# Reading a Nanobody Interface, One Edit at a Time

The target is the UPF0102 protein SCL_0513 from Pseudomonadota.

Target sequence: MRNPRDNLNRGREAEERACRHLQRQGLALTQRNYRSPFGEIDLVMQERNTLVFVEVRYRARPDFGSAAETVDTRKQARLRATAEHYRQNTPQASKKACRFDIVAITGDGEDGDFRWLRDVF

Starting nanobody, numbered sequentially along the chain: QVQLQESGGGLVQAGGSLRLSCAASGSTFSIYLMDWDRQAPGKQRELVATISREGATLYADSVKGRFTISRDNAKNTVYLQMNSLKPEDTAVYYCNADKNLGLSPEGDYWGQGTQVTVSS

Every structure and every binding outcome described here is a computed prediction; nothing was measured in the laboratory.

## 1. P to S at position 105

The edit was P to S at position 105, in CDR3, the binder's third variable loop. With it applied, binding to the target was presumably enhanced relative to the starting design, and this design became the current lead.

The contacts do not explain the gain. The starting design had no pose clear enough to show what P105 did, and in the new model S105 made no lasting contact with the target. Proline is rigid and serine is not, so the edit may have helped by letting the loop adapt. That is an inference about the loop, not a contact seen in the model.

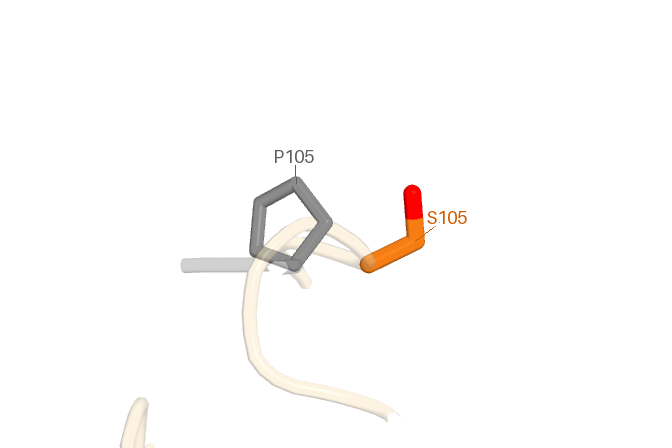
P to S at position 105, with the old side chain in gray and the new one in orange; target residues are drawn in blue in these close-ups, but none is close enough to appear here. Each close-up shows one of several predicted models, with close polar atoms joined by dashes; only those that persist from model to model count as bonds in the text.

## 2. L to P at position 58

This design carried L to P at position 58, in CDR2, and was predicted to fall far short of the current lead in binding the target. The lead was kept.

In the lead, L58 rested against the target's F38, a loop residue, and against R78 and A81 on a helix. It gave the binder a greasy side chain where the target offers an aromatic ring and an alanine. With P58, the model gave no pose reliable enough to list replacement contacts. Proline is smaller and stiffer than leucine, so it probably covered this nonpolar patch less well.

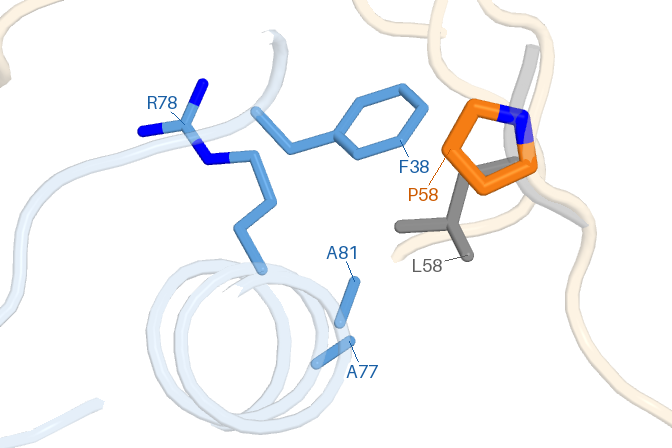
L to P at position 58, with the variant laid onto the earlier design's pose, near target residues F38, A77, R78 and A81.

## 3. L to R at position 58

The edit was L to R at position 58, the same CDR2 position. The predicted grip of this variant on the target loosened greatly, and the current lead stayed in place.

The starting point was again L58 against the target's F38, R78 and A81. No trustworthy binding pose emerged for R58, so its new contacts cannot be described. A likely difficulty is charge: arginine is positive, and so is the target's R78 beside it.

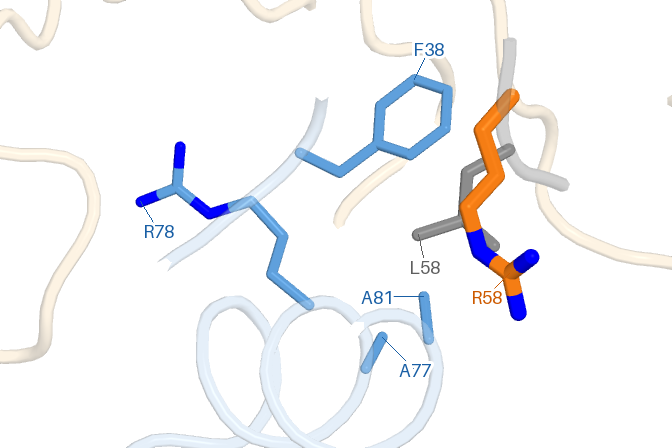
L to R at position 58, near target residues F38, A77, R78 and A81.

## 4. D to Y at position 35

The edit was D to Y at position 35, in CDR1. Its predicted affinity class was severely compromised against the current lead, which was carried forward unchanged.

Before the edit, D35 formed salt bridges with R74 and R78, two positively charged residues on a target helix. Tyrosine is larger and aromatic but carries no negative charge, so it could not replace those ionic contacts. The variant's model was too uncertain to show what Y35 did instead. The loss of charge pairing is the simplest inference for the drop.

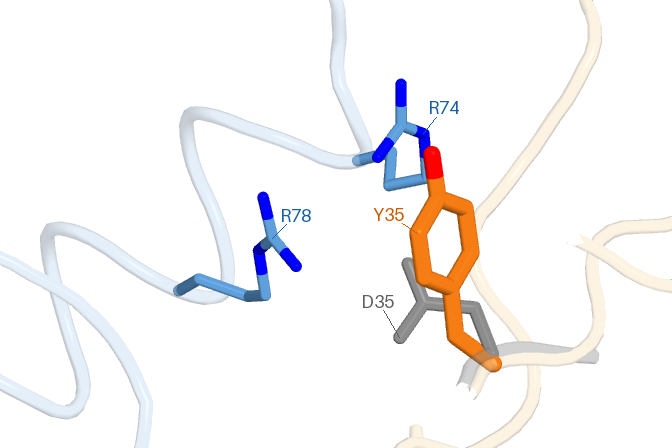
D to Y at position 35, with the variant laid onto the earlier design's pose, near target residues R74 and R78.

## 5. L to M at position 103

The edit was L to M at position 103, in CDR3. With it applied, binding to the target was presumably enhanced, and this design replaced the current lead.

L103 had lain against the target's E55 and K75. M103 kept E55 and reached L79 and F100, both nonpolar. Its backbone also hydrogen-bonded to E55 and paired with the backbone of D72. Elsewhere, the backbone hydrogen bond from the binder's G102 to K75 disappeared, while the binder's R53 no longer sat near the similarly charged R35 of the target. Methionine's flexible, nonpolar side chain plausibly suited the pocket around L79 and F100.

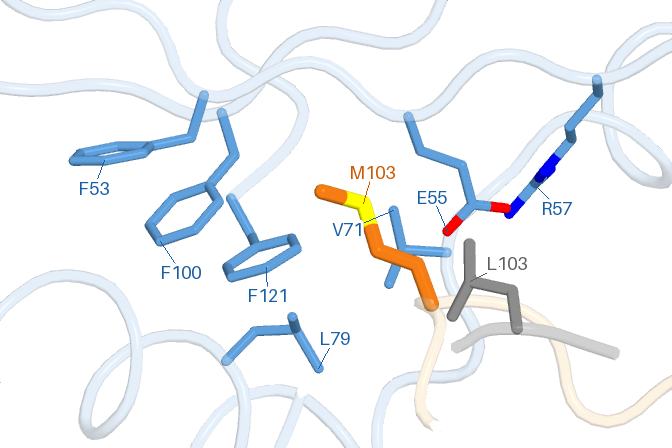
L to M at position 103, near target residues F53, E55, R57, V71, L79, F100 and F121.

## 6. L to G at position 33

This design carried L to G at position 33, in CDR1, and was predicted to underperform the current lead by a wide margin. The lead was retained.

L33 had covered the target's F38 and R78, close to the area that L58 also covers. Glycine has no side chain beyond a hydrogen, so it had almost nothing to offer an aromatic ring. The model did not settle into a dependable pose, and no new contacts can be read. Lost nonpolar contact is the likely reason for the fall.

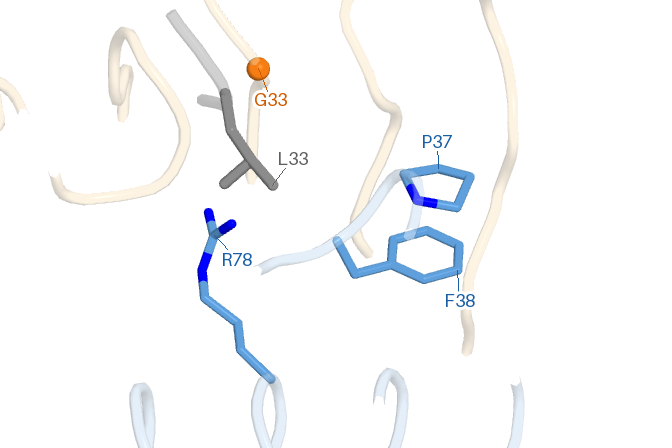
L to G at position 33, near target residues P37, F38 and R78.

## 7. A to L at position 56 and L to E at position 101

Two edits came together: A to L at position 56, in CDR2, and L to E at position 101, in CDR3. The predicted grip of the double variant loosened, and the current lead was kept.

At position 56, leucine held the target's F38 and added P37. At position 101, glutamate preserved the contact with G39 and the backbone pairing with E40. The losses lay elsewhere: the binder's D35 gave up its salt bridge with R78, and N96 its hydrogen bond with R74. One possible cost is that E101 put a negative charge near the target's acidic E40. The pair was tested as a unit, so neither edit can be blamed alone.

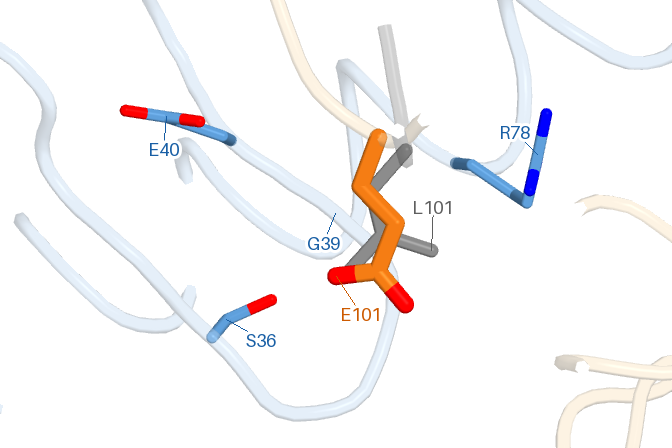
L to E at position 101, near target residues S36, G39, E40 and R78.

## 8. M to Q at position 103

The edit was M to Q at position 103. Its predicted affinity class was strongly compromised, and the M103 design remained the current lead.

M103 had touched E55, L79 and F100 on the target, with backbone hydrogen bonds to E55 and D72. Q103 made a hydrogen bond with E40 instead, and all those earlier contacts vanished. The binder's L33 and L58 also left R78, and N96 lost its hydrogen bond with R74. Glutamine is of similar length to methionine but polar, which probably made it a poor match for the nonpolar L79 and F100.

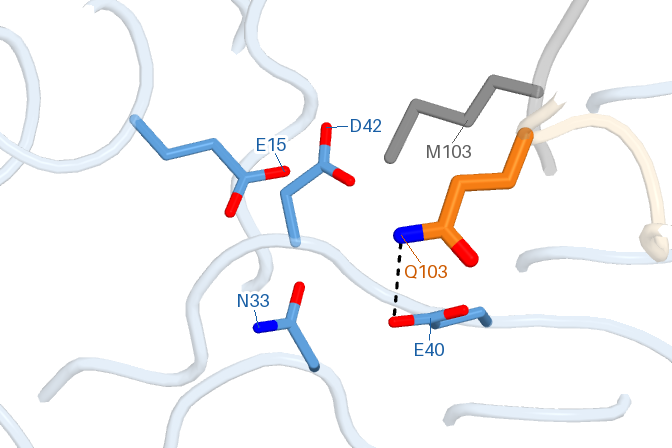
M to Q at position 103, with the old binder laid onto the new pose, near target residues E15, N33, E40 and D42.

## 9. L to R at position 58 and G to N at position 102

This design combined L to R at position 58 with G to N at position 102, in CDR3. With both applied, binding to the target was presumably much reduced, and the current lead did not change.

R58 still lay against the target's F38 and gained A81, but it lost R78. N102 had only light contact with E40 and K75, where G102 had lightly touched E55 and L79 as well. The binder's R53 also came near the target's R35, positive beside positive. Added positive charge around R78 may have contributed, but the pairing does not reveal how much either edit cost.

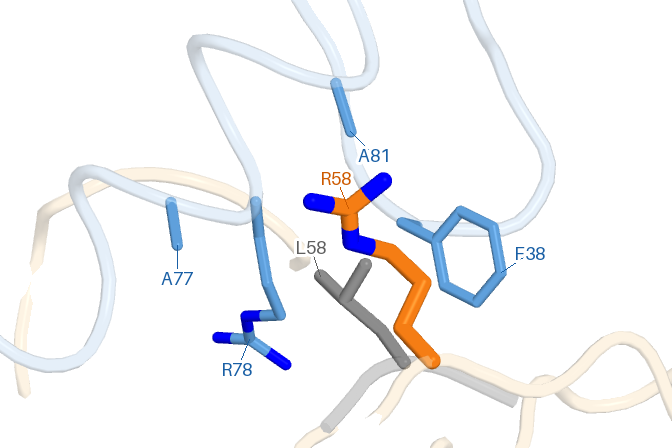
L to R at position 58, near target residues F38, A77, R78 and A81.

## 10. S to D at position 104

The edit was S to D at position 104, in CDR3. The resulting design was predicted to bind less well than the current lead, which was carried forward.

The backbone of S104 had hydrogen-bonded to the target's K75. In the variant that bond was gone, and D104 sat near E55, another negatively charged residue. The hydrogen bond between the binder's N96 and R74 was lost too. Repulsion between the two acids is a reasonable inference for the weaker prediction.

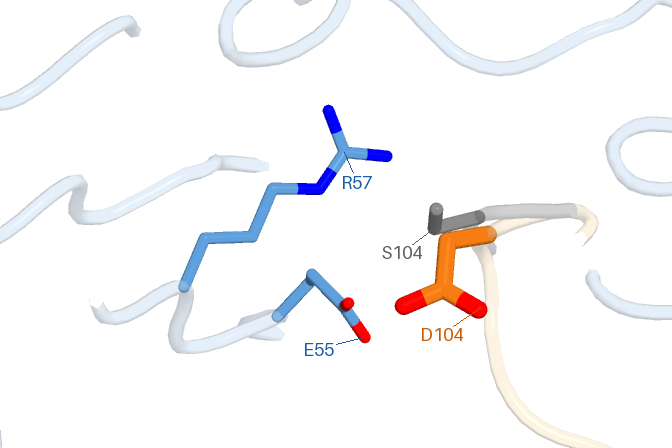
S to D at position 104, near target residues E55 and R57.

## 11. L to M at position 101 and G to N at position 102

Two neighboring CDR3 edits were made together: L to M at position 101 and G to N at position 102. The predicted grip on the target tightened, and this double variant became the current lead.

M101 repeated what L101 had done, touching G39 and pairing through its backbone with E40. N102 settled firmly against E55, where G102 had made only glancing contacts. The binder's A56 also reached P37, while R53 again came near the like-charged R35. Asparagine offers a polar side chain that glycine lacks, which may have suited E55. Still, the gain belongs to the pair, since neither edit was tried alone.

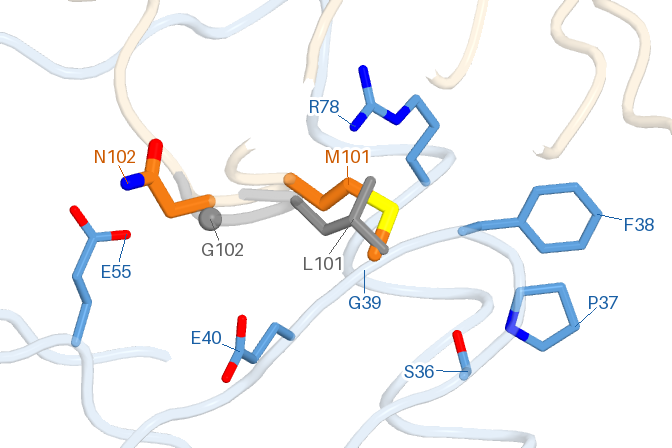
L to M at position 101 with G to N at position 102, near target residues S36, P37, F38, G39, E40, E55 and R78.

## 12. L to R at position 58

The edit was L to R at position 58, now in the background carrying M101 and N102. The predicted affinity class was essentially unaltered, and the current lead was kept.

L58 had touched the target's F38, A77, R78 and A81. R58 held F38 and A81 but lost the other two. The binder's S52 gained contact with F38, while N96 lost its hydrogen bond with R74. Arginine's long carbon chain could still cover part of the nonpolar patch, perhaps offsetting its unhelpful charge near R78. The same substitution had fared far worse in an earlier background, so its effect appears to depend on the surrounding sequence.

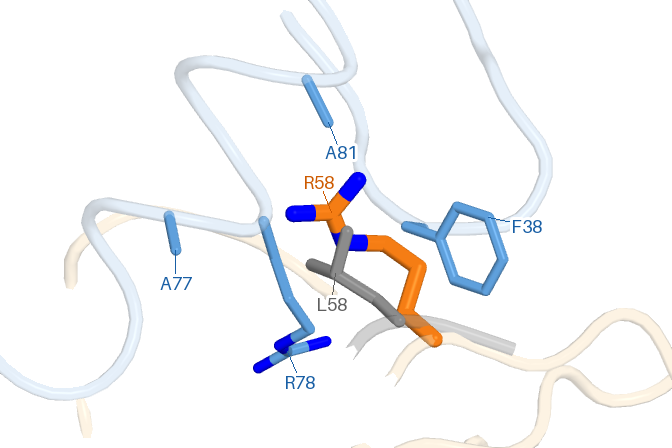
L to R at position 58 in the newer background, near target residues F38, A77, R78 and A81.

## 13. I to D at position 31

The edit was I to D at position 31, in CDR1. With it applied, binding to the target was presumably maintained, and the current lead stayed as it was.

Neither I31 nor D31 made a lasting contact with the target. Exchanging a nonpolar side chain for a charged one therefore had little direct effect at the interface, a sensible reading of the flat result. The binder's N96 did lose its hydrogen bond with R74, yet the prediction hardly moved.

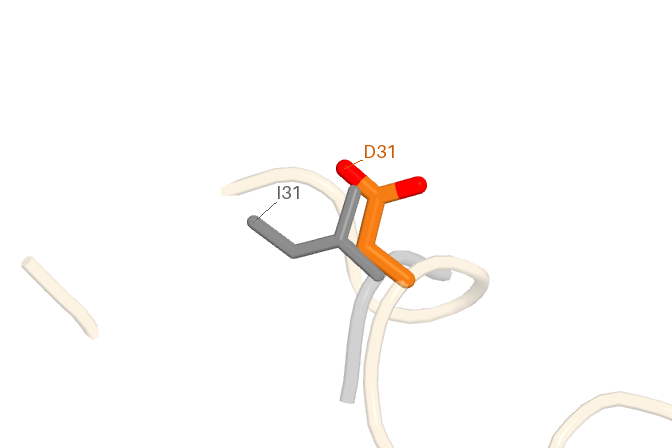
I to D at position 31, with no target residue close enough to be drawn.

## 14. A to F at position 56

This design carried A to F at position 56, in CDR2, and was predicted to match the current lead in binding the target. The lead was not replaced.

A56 already touched the target's P37 and F38, and F56 touched the same two residues. Around it, the binder's S52 gained F38 while L58 lost A77. The larger aromatic ring was compatible with this nonpolar spot but reached no new target residue, which may be why its extra size brought no predicted advantage.

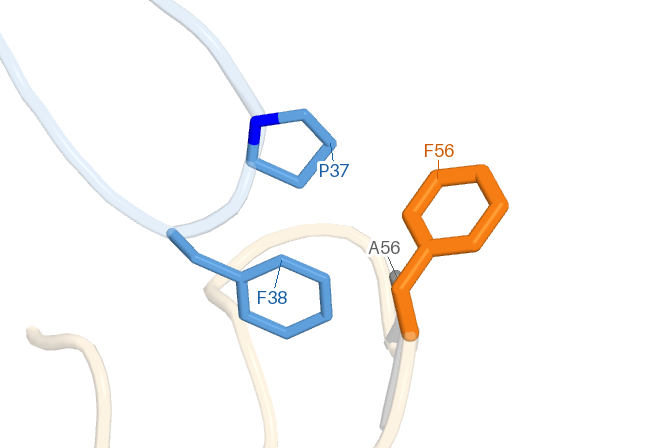
A to F at position 56, near target residues P37 and F38.

## 15. L to R at position 58 and N to T at position 96

The edits were L to R at position 58 and N to T at position 96, at the start of CDR3. The predicted grip of this double variant loosened greatly, and the current lead was retained.

L58 had covered F38, A77, R78 and A81, and N96 had hydrogen-bonded with R74. The new model was too unsettled to assign contacts to R58 or T96. In this same background, R58 alone had left the prediction about level, so suspicion falls on T96 or on its combination with R58. Losing the N96 bond is not a sufficient explanation, because other variants lost it with little change.

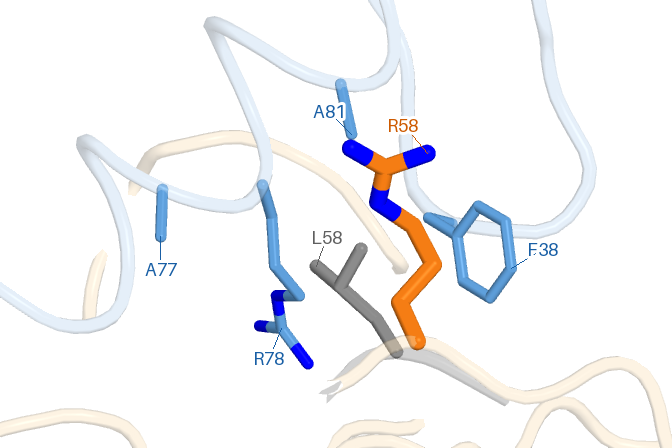
L to R at position 58, from the design that also carried N to T at position 96, near target residues F38, A77, R78 and A81.

## The final design

The overall best was the design carrying S105, M103, M101 and N102. It was predicted to bind far better than the starting design, with moderate confidence in its modelled interface.

Final nanobody sequence: QVQLQESGGGLVQAGGSLRLSCAASGSTFSIYLMDWDRQAPGKQRELVATISREGATLYADSVKGRFTISRDNAKNTVYLQMNSLKPEDTAVYYCNADKNMNMSSEGDYWGQGTQVTVSS

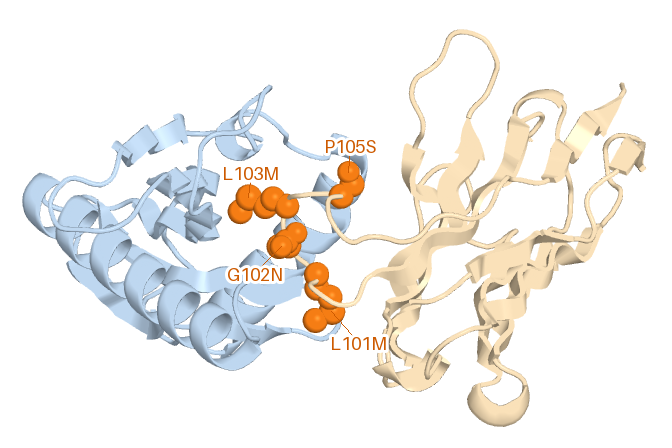
The whole final complex, with the target in pale blue, the binder in pale orange, and the side chains that differ from the start as orange spheres.

## What this target wants from a binder

The predictions favor acidic side chains facing the target's basic helix. In the final model, D35 bridges R74 and R78, D37 bridges R74, D98 bridges K75 and R78, and D108 bridges R74 and K75. Only D35 was tested directly, and replacing it with tyrosine was costly. E106 makes a similar pairing with R59.

Beside that charged patch, the predictions favor nonpolar cover over F38 and its neighbors. L33 needs a real side chain, since glycine fared badly. L58 is the safer choice at its position: proline failed, and arginine ranged from harmful to neutral depending on background. Position 56 accepts alanine or phenylalanine about equally, while leucine was tried only alongside another edit.

In CDR3, a flexible nonpolar side chain at position 103 is favored. Methionine surpassed leucine and reached L79 and F100, whereas polar glutamine lost that contact. M101 and N102 helped as a pair, with their separate shares unknown. Serine at 104 is preferred to aspartate, which would sit near the acidic E55. Serine at 105 also helped, for reasons the contacts do not show.

The things to avoid follow from the same picture: acids near E55, missing side chains opposite F38, and polar groups facing L79 and F100. Asparagine at 96 is best kept for now, though its hydrogen bond with R74 seems dispensable. Position 31, away from direct contact, appears freer to vary.